# Mutating a nanobody against a helical site of mixed polarity

A surface that mixes nonpolar and charged side chains poses a chemical problem: a binder must shield the former from water without leaving the latter buried and unpaired. Such a surface, mostly helical, formed the site on the target studied here, an argininosuccinate lyase C-terminal domain-containing protein from Pentapetalae. The binder was a 113-residue nanobody. All structures were modelled, and the outcomes drawn from them were predictions, not measurements.

Target sequence: MGDHNSSQASYIHLVHHLIEECIVLNMGKEECMDALFKHANIKPIITSTVWKELEKENKEFFEAYERRREEIATEKETARIIQDLLSRTTI

Starting nanobody: QVQLQESGGGLVQAGGSLRLSCAASGNTSIIKIIGWYRQAPGKEREFVAAISTGGGPTYADSVKGRFTISRDNAKNTVYLQMNSLKPEDTAVYYCASGLRTYWGQGTQVTVSS

A model of the two together, with the target as the first chain:
């Protein structure tokens, strides 16, 4: 079937677009699955499938994206530990 | 629909610098992620850098520390500042949006030794 107007294709494009929005918000795959289920009633398996296809087509981007997300998480944890230590010593 | 137009390519000696521009037009409200890709003769197109409307930049390891991506929201334009250029950076550079859904025509960058 060479039907270019399939409603399934339109749905997949919507999920793709919503995943791009989640990436703008610096979300990982699991966070994106939860958000799209909660706010758009999209089954997590659908989101996971589309995310995996995007990773396959954009390997270098997603590798760099995940590395950047790890770096940010480490910086935030370090800052939190330092602030907690400083709070305990100011009294 | 979205149109992307690259500019700023050219011939430069190794160690030199170039600044590429990607101007976006059309339905630019759907442009969330814009990236640069490059293709050398006989090779597959490879990721260089990307930037989002709300997030920071992401770089391929091969260009980290030498290239800087930035955006001007008022002009709907994304820039790639390329410093410390090497002959290995010679390629056609493409601007892309929507994680490779929309593409520009490309701009040639040639780095001579």
């Amino acid at each position: 079937m060479g039907d270019h107007n399939s409603s399934q294709a339109s749905y997949i494009h919507l999920v793709h677009h919503l995943i791009e929005e989640c990436i703008v918000l610096n979300m990982g795959k699991e966070e994106c699955m939860d958000a799209l289920f909660k706010h758009a009633n999209i089954k997590p398996i659908i989101t996971s499938t589309v995310w995996k296809e995007l990773e396959k087509e954009n390997k270098e981007f997603f590798e760099a994206y995940e590395r950047r997300r790890e770096e940010i998480a480490t910086e935030k944890e370090t800052a939190r530990i330092i602030q907690d230590l400083l709070s305990r010593t100011t009294i | 629909q979205v149109q992307l137009q690259e500019s700023g390519g050219g011939l430069v000696q190794a160690g030199g610098s170039l600044r590429l521009s990607c101007a976006a037009s059309g339905n630019t409200s759907i442009i969330k992620i814009i990236g640069w890709y490059r293709q050398a003769p006989g090779k597959e197109r490879e990721f260089v850098a990307a930037i989002s409307t709300g997030g920071g930049p992401t770089y391929a390891d091969s260009v980290k520390g030498r290239f800087t991506i930035s955006r001007d929201n008022a002009k709907n334009t994304v820039y790639l500042q390329m410093n410390s250029l090497k002959p290995e950076d010679t390629a056609v550079y493409y601007c892309a949006s929507g994680l490779r859904t929309y593409w520009g025509q490309g701009t040639q960058v040639t780095v001579s030794s």

Both chains were numbered sequentially, without an antibody numbering scheme. At the start, the binder's Lys32 and Ile33 (CDR1) lay against the target helix bearing Glu20, Glu21, Ile23 and Val24. The binder's Ile33, Phe47, Ala50 and Leu99 surrounded the target's Phe61, and its framework Asp61 formed a salt bridge with the target's Arg67. Each step mutated the binder and compared the result with the incumbent, the best design so far.

## Step 1: p.Ile33Ser/p.Ser52Ala

Predicted binding was weaker with p.Ile33Ser/p.Ser52Ala. Ile33 had rested against the target's Glu20, Ile23 and Phe61, and Ser52 (CDR2) against its Val24. The variant could not be placed reliably. A small, polar serine probably left nonpolar surface uncovered at position 33, although the loss of the Ser52 hydroxyl may also have mattered.

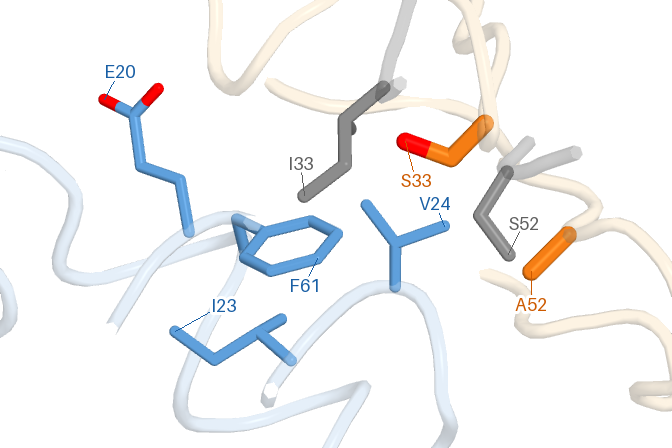
Mutations p.Ile33Ser/p.Ser52Ala, with old side chains in gray, new ones in orange, and the target's Glu20, Ile23, Val24 and Phe61 in blue. These views use one predicted model apiece and draw its polar contacts as dashes; the text follows the consensus of the predictions, so the two can differ.

## Step 2: p.Lys32Trp/p.Gly56Glu

The pair p.Lys32Trp/p.Gly56Glu was expected to hurt. Lys32 had formed a salt bridge with the target's Glu21 and lain against its Val24, whereas Gly56 (CDR2) only grazed its Arg68. No dependable complex emerged. Tryptophan could not replace the positive charge, a plausible cause of the decline, and a glutamate near Arg68 did not rescue the design.

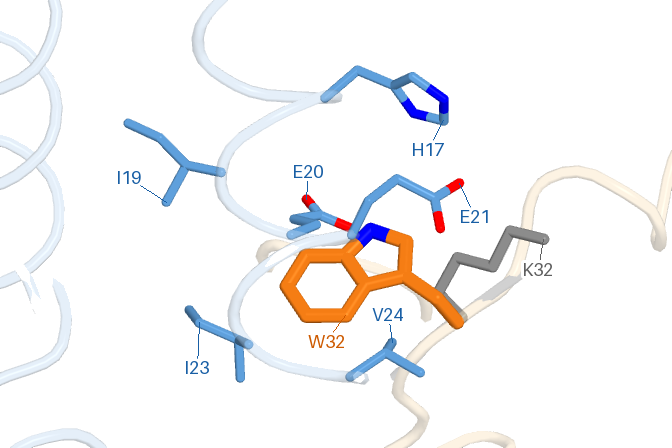
Mutation p.Lys32Trp, overlaid on the earlier design's pose, with the target's Glu20, Glu21 and Val24.

## Step 3: p.Gly54Asp/p.Gly56Ile

With p.Gly54Asp/p.Gly56Ile, predicted affinity was essentially unchanged. Asp54 met the target's Val24 more fully than glycine had, while Ile56 still only brushed its Arg68. These CDR2 positions seemed to have room for side chains but little to gain from these ones. The incumbent stayed.

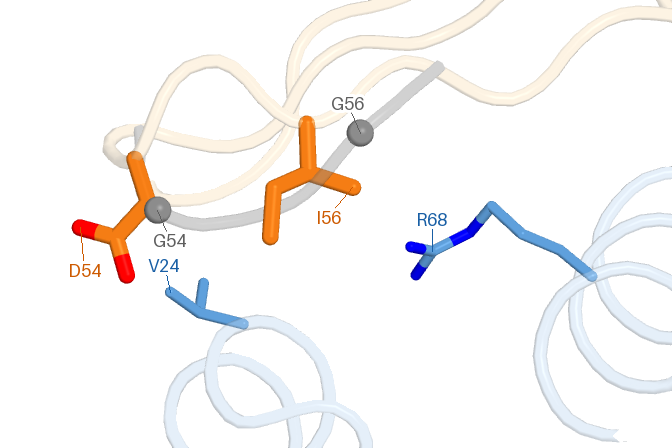
Mutations p.Gly54Asp/p.Gly56Ile beside the target's Val24 and Arg68.

## Step 4: p.Lys32Pro/p.Ile33Thr

Introducing p.Lys32Pro/p.Ile33Thr lowered predicted affinity. The binding mode became uncertain, and either mutation could have been responsible. Proline removed the charge paired with the target's Glu21 and restricted the CDR1 backbone. Threonine kept isoleucine's branching but offered less hydrocarbon to the target's Ile23 and Phe61.

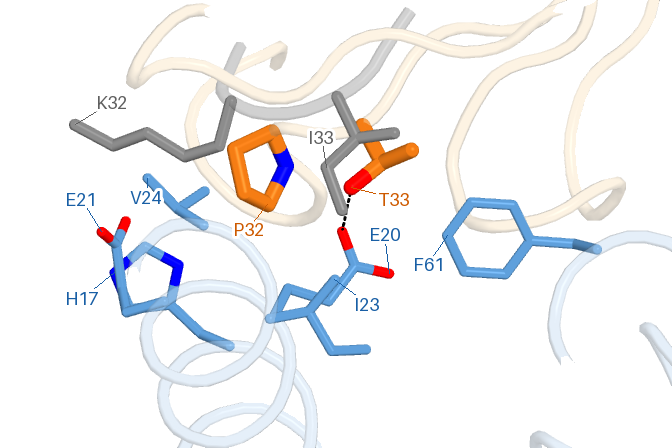
Mutations p.Lys32Pro/p.Ile33Thr with the target's Glu20, Glu21, Ile23, Val24 and Phe61.

## Step 5: p.Ile33Asn/p.Gly56Asp

For p.Ile33Asn/p.Gly56Asp, predicted binding was weaker. Again the complex could not be modelled with confidence. Asparagine approached isoleucine in size, but its amide would have been costly to bury against the target's Ile23 and Phe61. Since Gly56 had made only marginal contact, position 33 was the likelier cause, though an acid at 56 was not cleared.

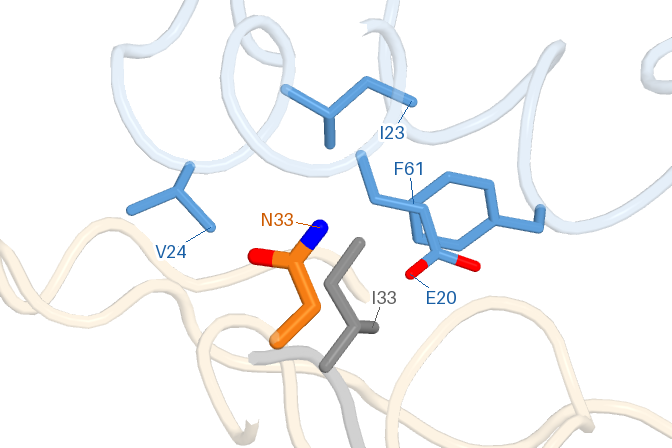
Mutation p.Ile33Asn facing the target's Glu20, Ile23, Val24 and Phe61.

## Step 6: p.Gly56Ile/p.Arg100Met

The combination p.Gly56Ile/p.Arg100Met was expected neither to help nor to hurt. In CDR3, Met100 kept arginine's contact with the target's Asn58 but lost its hydrogen bond to the backbone of Glu57. Ile56 skimmed the target's Val24 and Arg68, and the binder's Phe47 gained a backbone hydrogen bond to the target's Glu60. The arginine's bond appeared dispensable or compensated, and the starting design remained the incumbent.

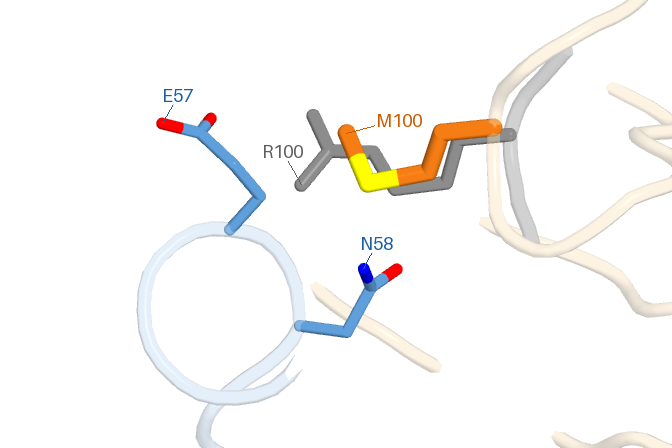
Mutation p.Arg100Met near the target's Glu57 and Asn58.

## Step 7: p.Gly98Arg/p.Thr101Ser

Predicted affinity held level after p.Gly98Arg/p.Thr101Ser. Where Gly98 (CDR3) had scarcely reached the target's His16 and Glu20, Arg98 made a backbone hydrogen bond to the first and leaned on the second. Ser101, like threonine, just brushed His16. In the framework, Phe47 gained a backbone hydrogen bond to the target's Glu60, but Glu46 approached that same acid. Gains and repulsion may have cancelled, and neither mutation was kept.

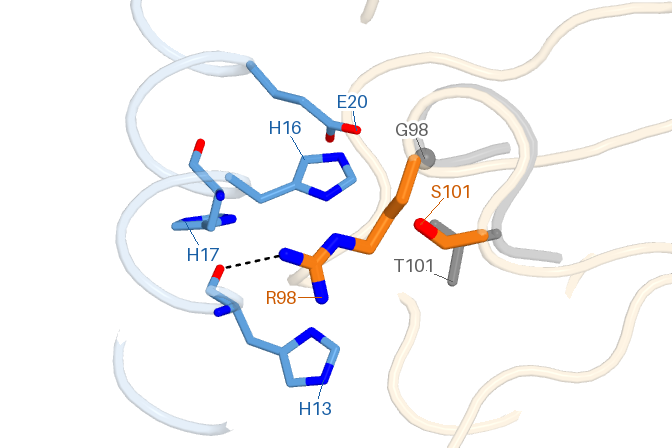
Mutations p.Gly98Arg/p.Thr101Ser with the target's His13, His16, His17 and Glu20.

## Step 8: p.Ser29Asp/p.Ile33Leu

The pair p.Ser29Asp/p.Ile33Leu was expected to help, and it became the incumbent. Local contacts did not explain the gain: position 29 (CDR1) had no stable partner before or after, and Leu33 only grazed the target's Ile23 and Val24, engaging less than isoleucine had.

The new bonds arose in CDR3, from the Leu99 backbone to the target's Glu20 and from Arg100 to its Asn58, although the binder's Glu46 also neared the target's Glu60. Leucine may have preserved nonpolar bulk while letting the loops settle differently, but its effect could not be separated from that of Asp29.

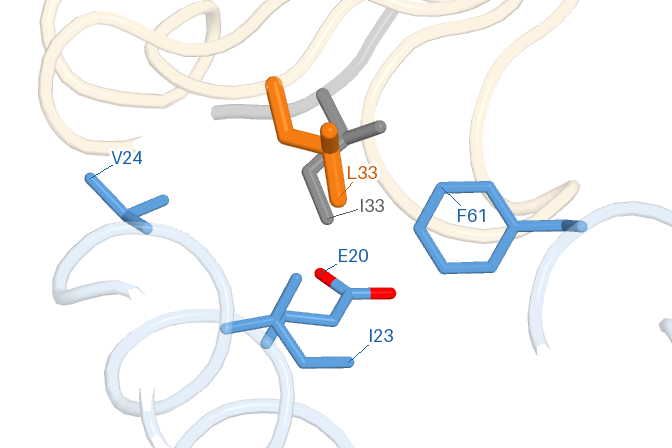
Mutation p.Ile33Leu among the target's Glu20, Ile23, Val24 and Phe61.

## Step 9: p.Gly56Ser/p.Leu99Pro

With p.Gly56Ser/p.Leu99Pro, predicted binding was far weaker. Leu99 had nestled against the target's Glu20, Leu54, Phe61 and Phe62, with a backbone hydrogen bond to Glu20. Proline lacked both leucine's reach and its backbone NH, and no credible binding mode was found. Because position 56 had tolerated isoleucine, the proline was the stronger suspect.

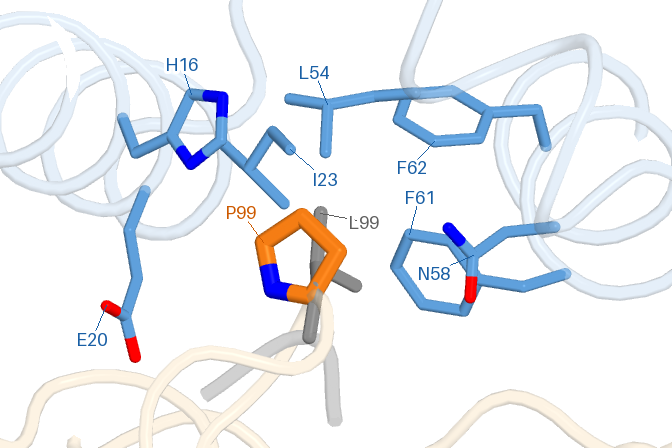
Mutation p.Leu99Pro with the target's Glu20, Leu54, Phe61 and Phe62.

## Step 10: p.Leu33Val/p.Thr58Asn

Predicted affinity fell with p.Leu33Val/p.Thr58Asn. The binder's Thr58 (CDR2) had covered the target's Phe61, Ala64 and Tyr65, but asparagine retained only Ala64, and Arg100 lost its hydrogen bond to the target's Asn58. Other contacts appeared: Val33 reached the target's Phe61, Lys32 met its Glu20, and the Gly98 backbone bonded to its His16. These apparently failed to offset the losses, suggesting that an amide was a poor cover for the aromatic rings.

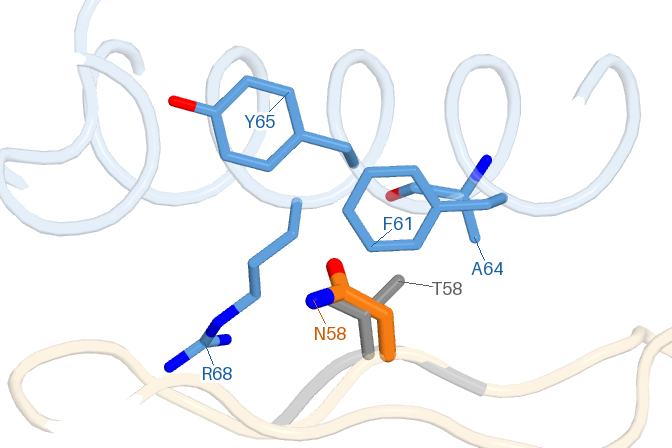
Mutation p.Thr58Asn beside the target's Phe61, Ala64, Tyr65 and Arg68.

## Step 11: p.Gly98Asp/p.Arg100Met

The mutations p.Gly98Asp/p.Arg100Met were expected to hurt severely. The variant's position on the target was left unresolved. Gly98 had lain at the edge of the target's Glu20, so aspartate probably brought like charges together, while methionine removed a positive charge and the hydrogen bond to the target's Asn58. Met100 had been tolerated in step 6, which pointed toward Asp98, although that earlier background had lacked the Asn58 bond.

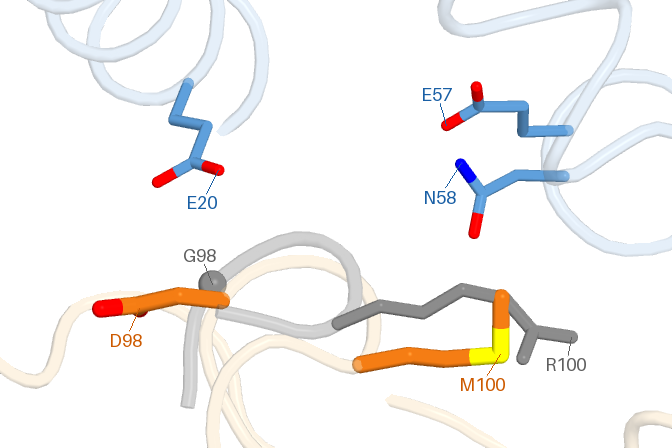
Mutations p.Gly98Asp/p.Arg100Met near the target's Glu20, Glu57 and Asn58.

## Step 12: p.Ile34Met/p.Thr58Val

Predicted binding was stronger with p.Ile34Met/p.Thr58Val, and both mutations were carried forward. Val58 kept threonine's contacts with the target's Phe61 and Ala64 and exchanged Tyr65 for Arg68, while Leu33 now settled against Phe61. Replacing a hydroxyl with a methyl preserved the shape of residue 58 and plausibly made it cheaper to bury. Position 34 (CDR1) had no lasting target contact in either form, but an indirect contribution remained possible.

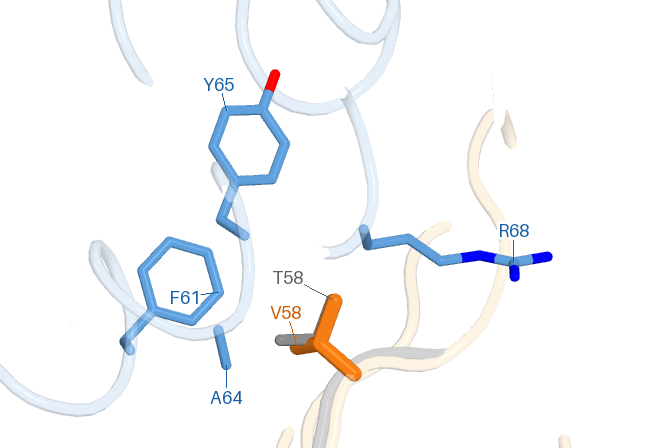
Mutation p.Thr58Val beside the target's Phe61, Ala64, Tyr65 and Arg68.

## Step 13: p.Leu33Ala/p.Leu99Gln

After p.Leu33Ala/p.Leu99Gln, predicted affinity was much lower. Both leucines had pressed against the target's Phe61, and Leu99 also against its Glu20, Leu54 and Phe62. Alanine shortened one side chain and glutamine made the other polar. The modelling gave no trustworthy arrangement, consistent with the loss of a shared hydrophobic core, though the damage could not be apportioned.

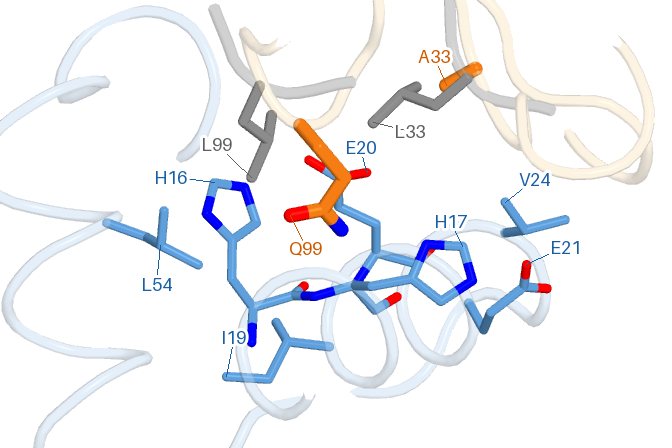
Mutations p.Leu33Ala/p.Leu99Gln, overlaid on the earlier design's pose, with the target's Glu20, Val24 and Leu54.

## Step 14: p.Gly98Val/p.Thr101Asp

Introducing p.Gly98Val/p.Thr101Asp raised predicted affinity and produced a new incumbent. Gly98 had only skirted the target's Glu20, whereas Val98 lay against its Phe61. Asp101 gave up threonine's hydrogen bond to Glu20 and found no regular partner.

The surrounding contacts shifted too. Leu99 left the target's Glu20 and made its backbone hydrogen bond to His16 instead. Leu33 gained the target's Ile23, the Pro57 backbone bonded to its Arg68, and Lys32 withdrew from its Val24. Fuller burial of Phe61 was a reasonable explanation, although valine was never tested alone.

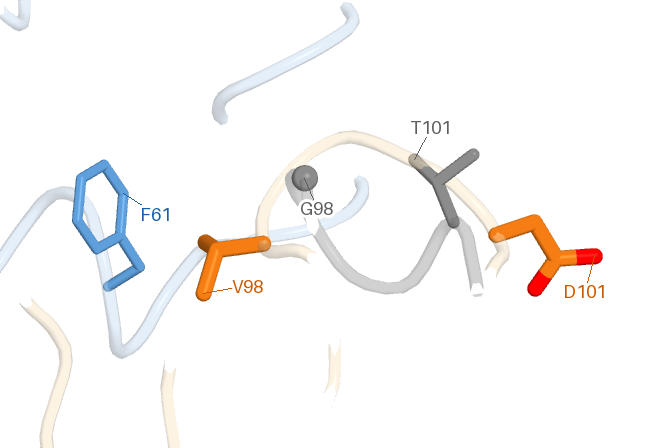
Mutations p.Gly98Val/p.Thr101Asp, with the old binder overlaid on the new pose and the target's Phe61 shown.

## Step 15: p.Lys32Arg/p.Val58Gln

The variant p.Lys32Arg/p.Val58Gln had far weaker predicted binding. Arg32 preserved the salt bridge with the target's Glu21. Gln58 still met the target's Phe61 and Arg68, traded Ala64 for Tyr65, and hydrogen-bonded to the Tyr65 backbone. These contacts did not account for so large a decline. As in step 10, an amide at position 58 may have been costly to bury, but the bulkier arginine could also have contributed.

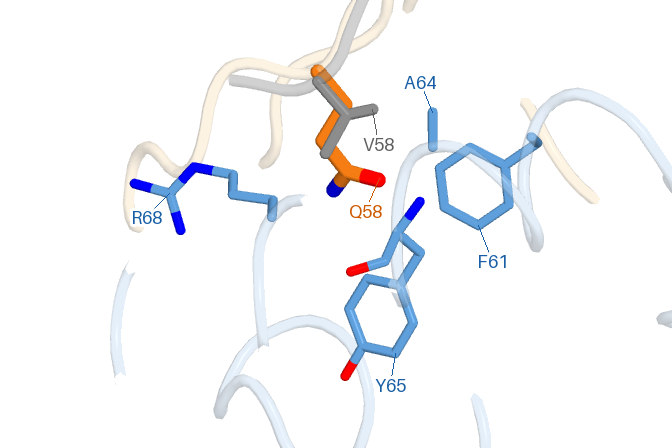
Mutation p.Val58Gln with the target's Phe61, Ala64, Tyr65 and Arg68.

## Step 16: p.Ile31Val/p.Thr53Val

With p.Ile31Val/p.Thr53Val, predicted binding scarcely moved. Position 31 (CDR1) had no persistent contact either way, and Val53 (CDR2), like threonine, only grazed the target's Val24. Arg100 gained a hydrogen bond to the target's His17, while Leu33 lost its Ile23 contact. Both mutated positions seemed too peripheral for conservative changes to matter, and the incumbent was retained.

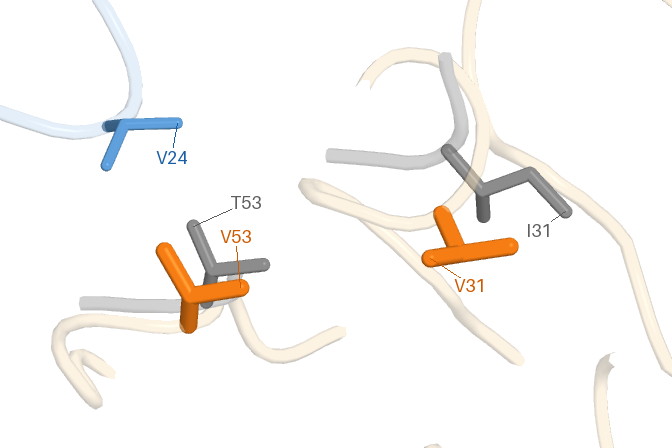
Mutations p.Ile31Val/p.Thr53Val with the target's Val24.

## Step 17: p.Thr53Val/p.Pro57Ala

Predicted affinity was about the same for p.Thr53Val/p.Pro57Ala. Val53 now sat more closely against the target's Val24, but Ala57 (CDR2) lost proline's backbone hydrogen bond to the target's Arg68 and kept only a glancing contact. The effects may have balanced, or both may have been small. Neither mutation was adopted.

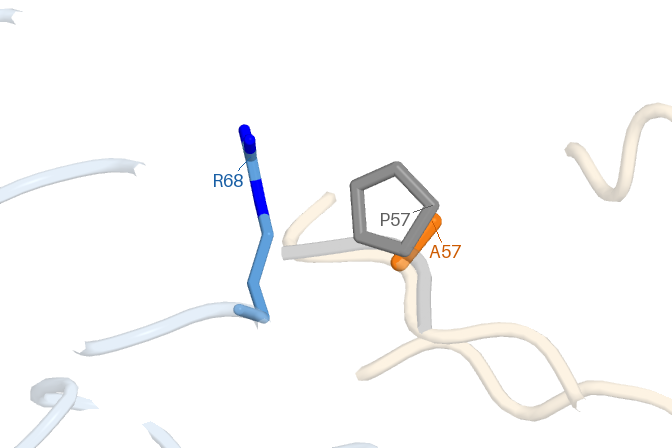
Mutation p.Pro57Ala next to the target's Arg68.

## Step 18: p.Ser52Met/p.Gly56Tyr

The pair p.Ser52Met/p.Gly56Tyr was expected to hurt. Met52 kept serine's contact with the target's Val24 and added Tyr65, while Tyr56 reached the target's Ile72 instead of Arg68. However, Leu33 lost the target's Ile23, and the Pro57 backbone lost its bond to Arg68. The larger CDR2 side chains may have made peripheral contacts at the expense of the existing fit.

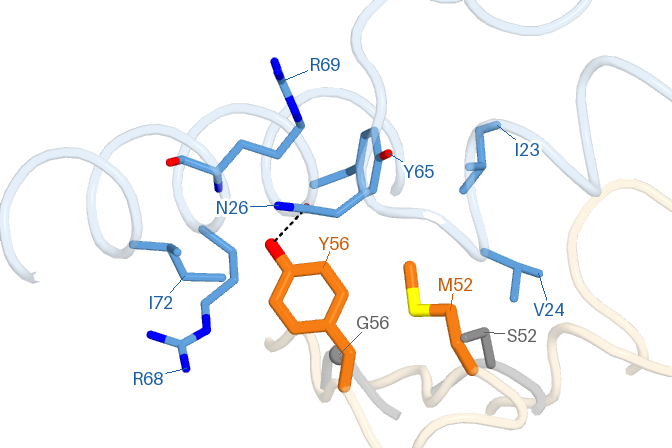
Mutations p.Ser52Met/p.Gly56Tyr with the target's Ile23, Val24, Tyr65, Arg68 and Ile72.

## The resulting design

The best design was the incumbent from step 14, carrying p.Ser29Asp/p.Ile33Leu/p.Ile34Met/p.Thr58Val/p.Gly98Val/p.Thr101Asp. Its predicted binding was far stronger than that of the starting nanobody, and its interface was modelled with confidence.

Final nanobody: QVQLQESGGGLVQAGGSLRLSCAASGNTDIIKLMGWYRQAPGKEREFVAAISTGGGPVYADSVKGRFTISRDNAKNTVYLQMNSLKPEDTAVYYCASVLRDYWGQGTQVTVSS

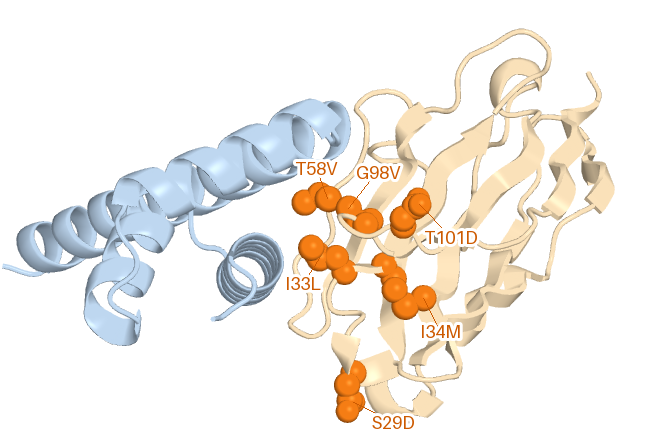
The final complex, with the target in pale blue, the binder in pale orange, and side chains that differ from the start as orange spheres.

## What the predictions favored at this site

The predictions favored a nonpolar enclosure around the target's Phe61, built from the binder's Leu33, Phe47, Ala50, Val58, Val98 and Leu99. Leucine suited position 33, where it also covered the target's Ile23, and position 99, where it reached Phe62 and made a backbone hydrogen bond to His16. Compact, hydrophobic valine was preferred at 58 and 98.

Around this core, the favored design paired opposite charges: the binder's Lys32 with the target's Glu21, Arg100 with Glu20, Asp61 with Arg67, and Lys64 with Glu71. Backbone hydrogen bonds joined the binder's Phe47 and Pro57 to the target's Glu60 and Arg68, respectively. The binder's Glu46 remained near the like-charged Glu60, and no mutation tested it.

Because mutations always came in pairs, the preferences at single positions were inferences. The predictions argued against smaller or polar residues at binder position 33, proline or glutamine at 99, amides at 58, and an acid at 98. They also discouraged replacing Lys32 or enlarging 52 and 56 together. Modest changes at 31, 53, 54 and 57 appeared tolerated, but predicted affinity rose only in designs that kept or extended the hydrophobic character of the core.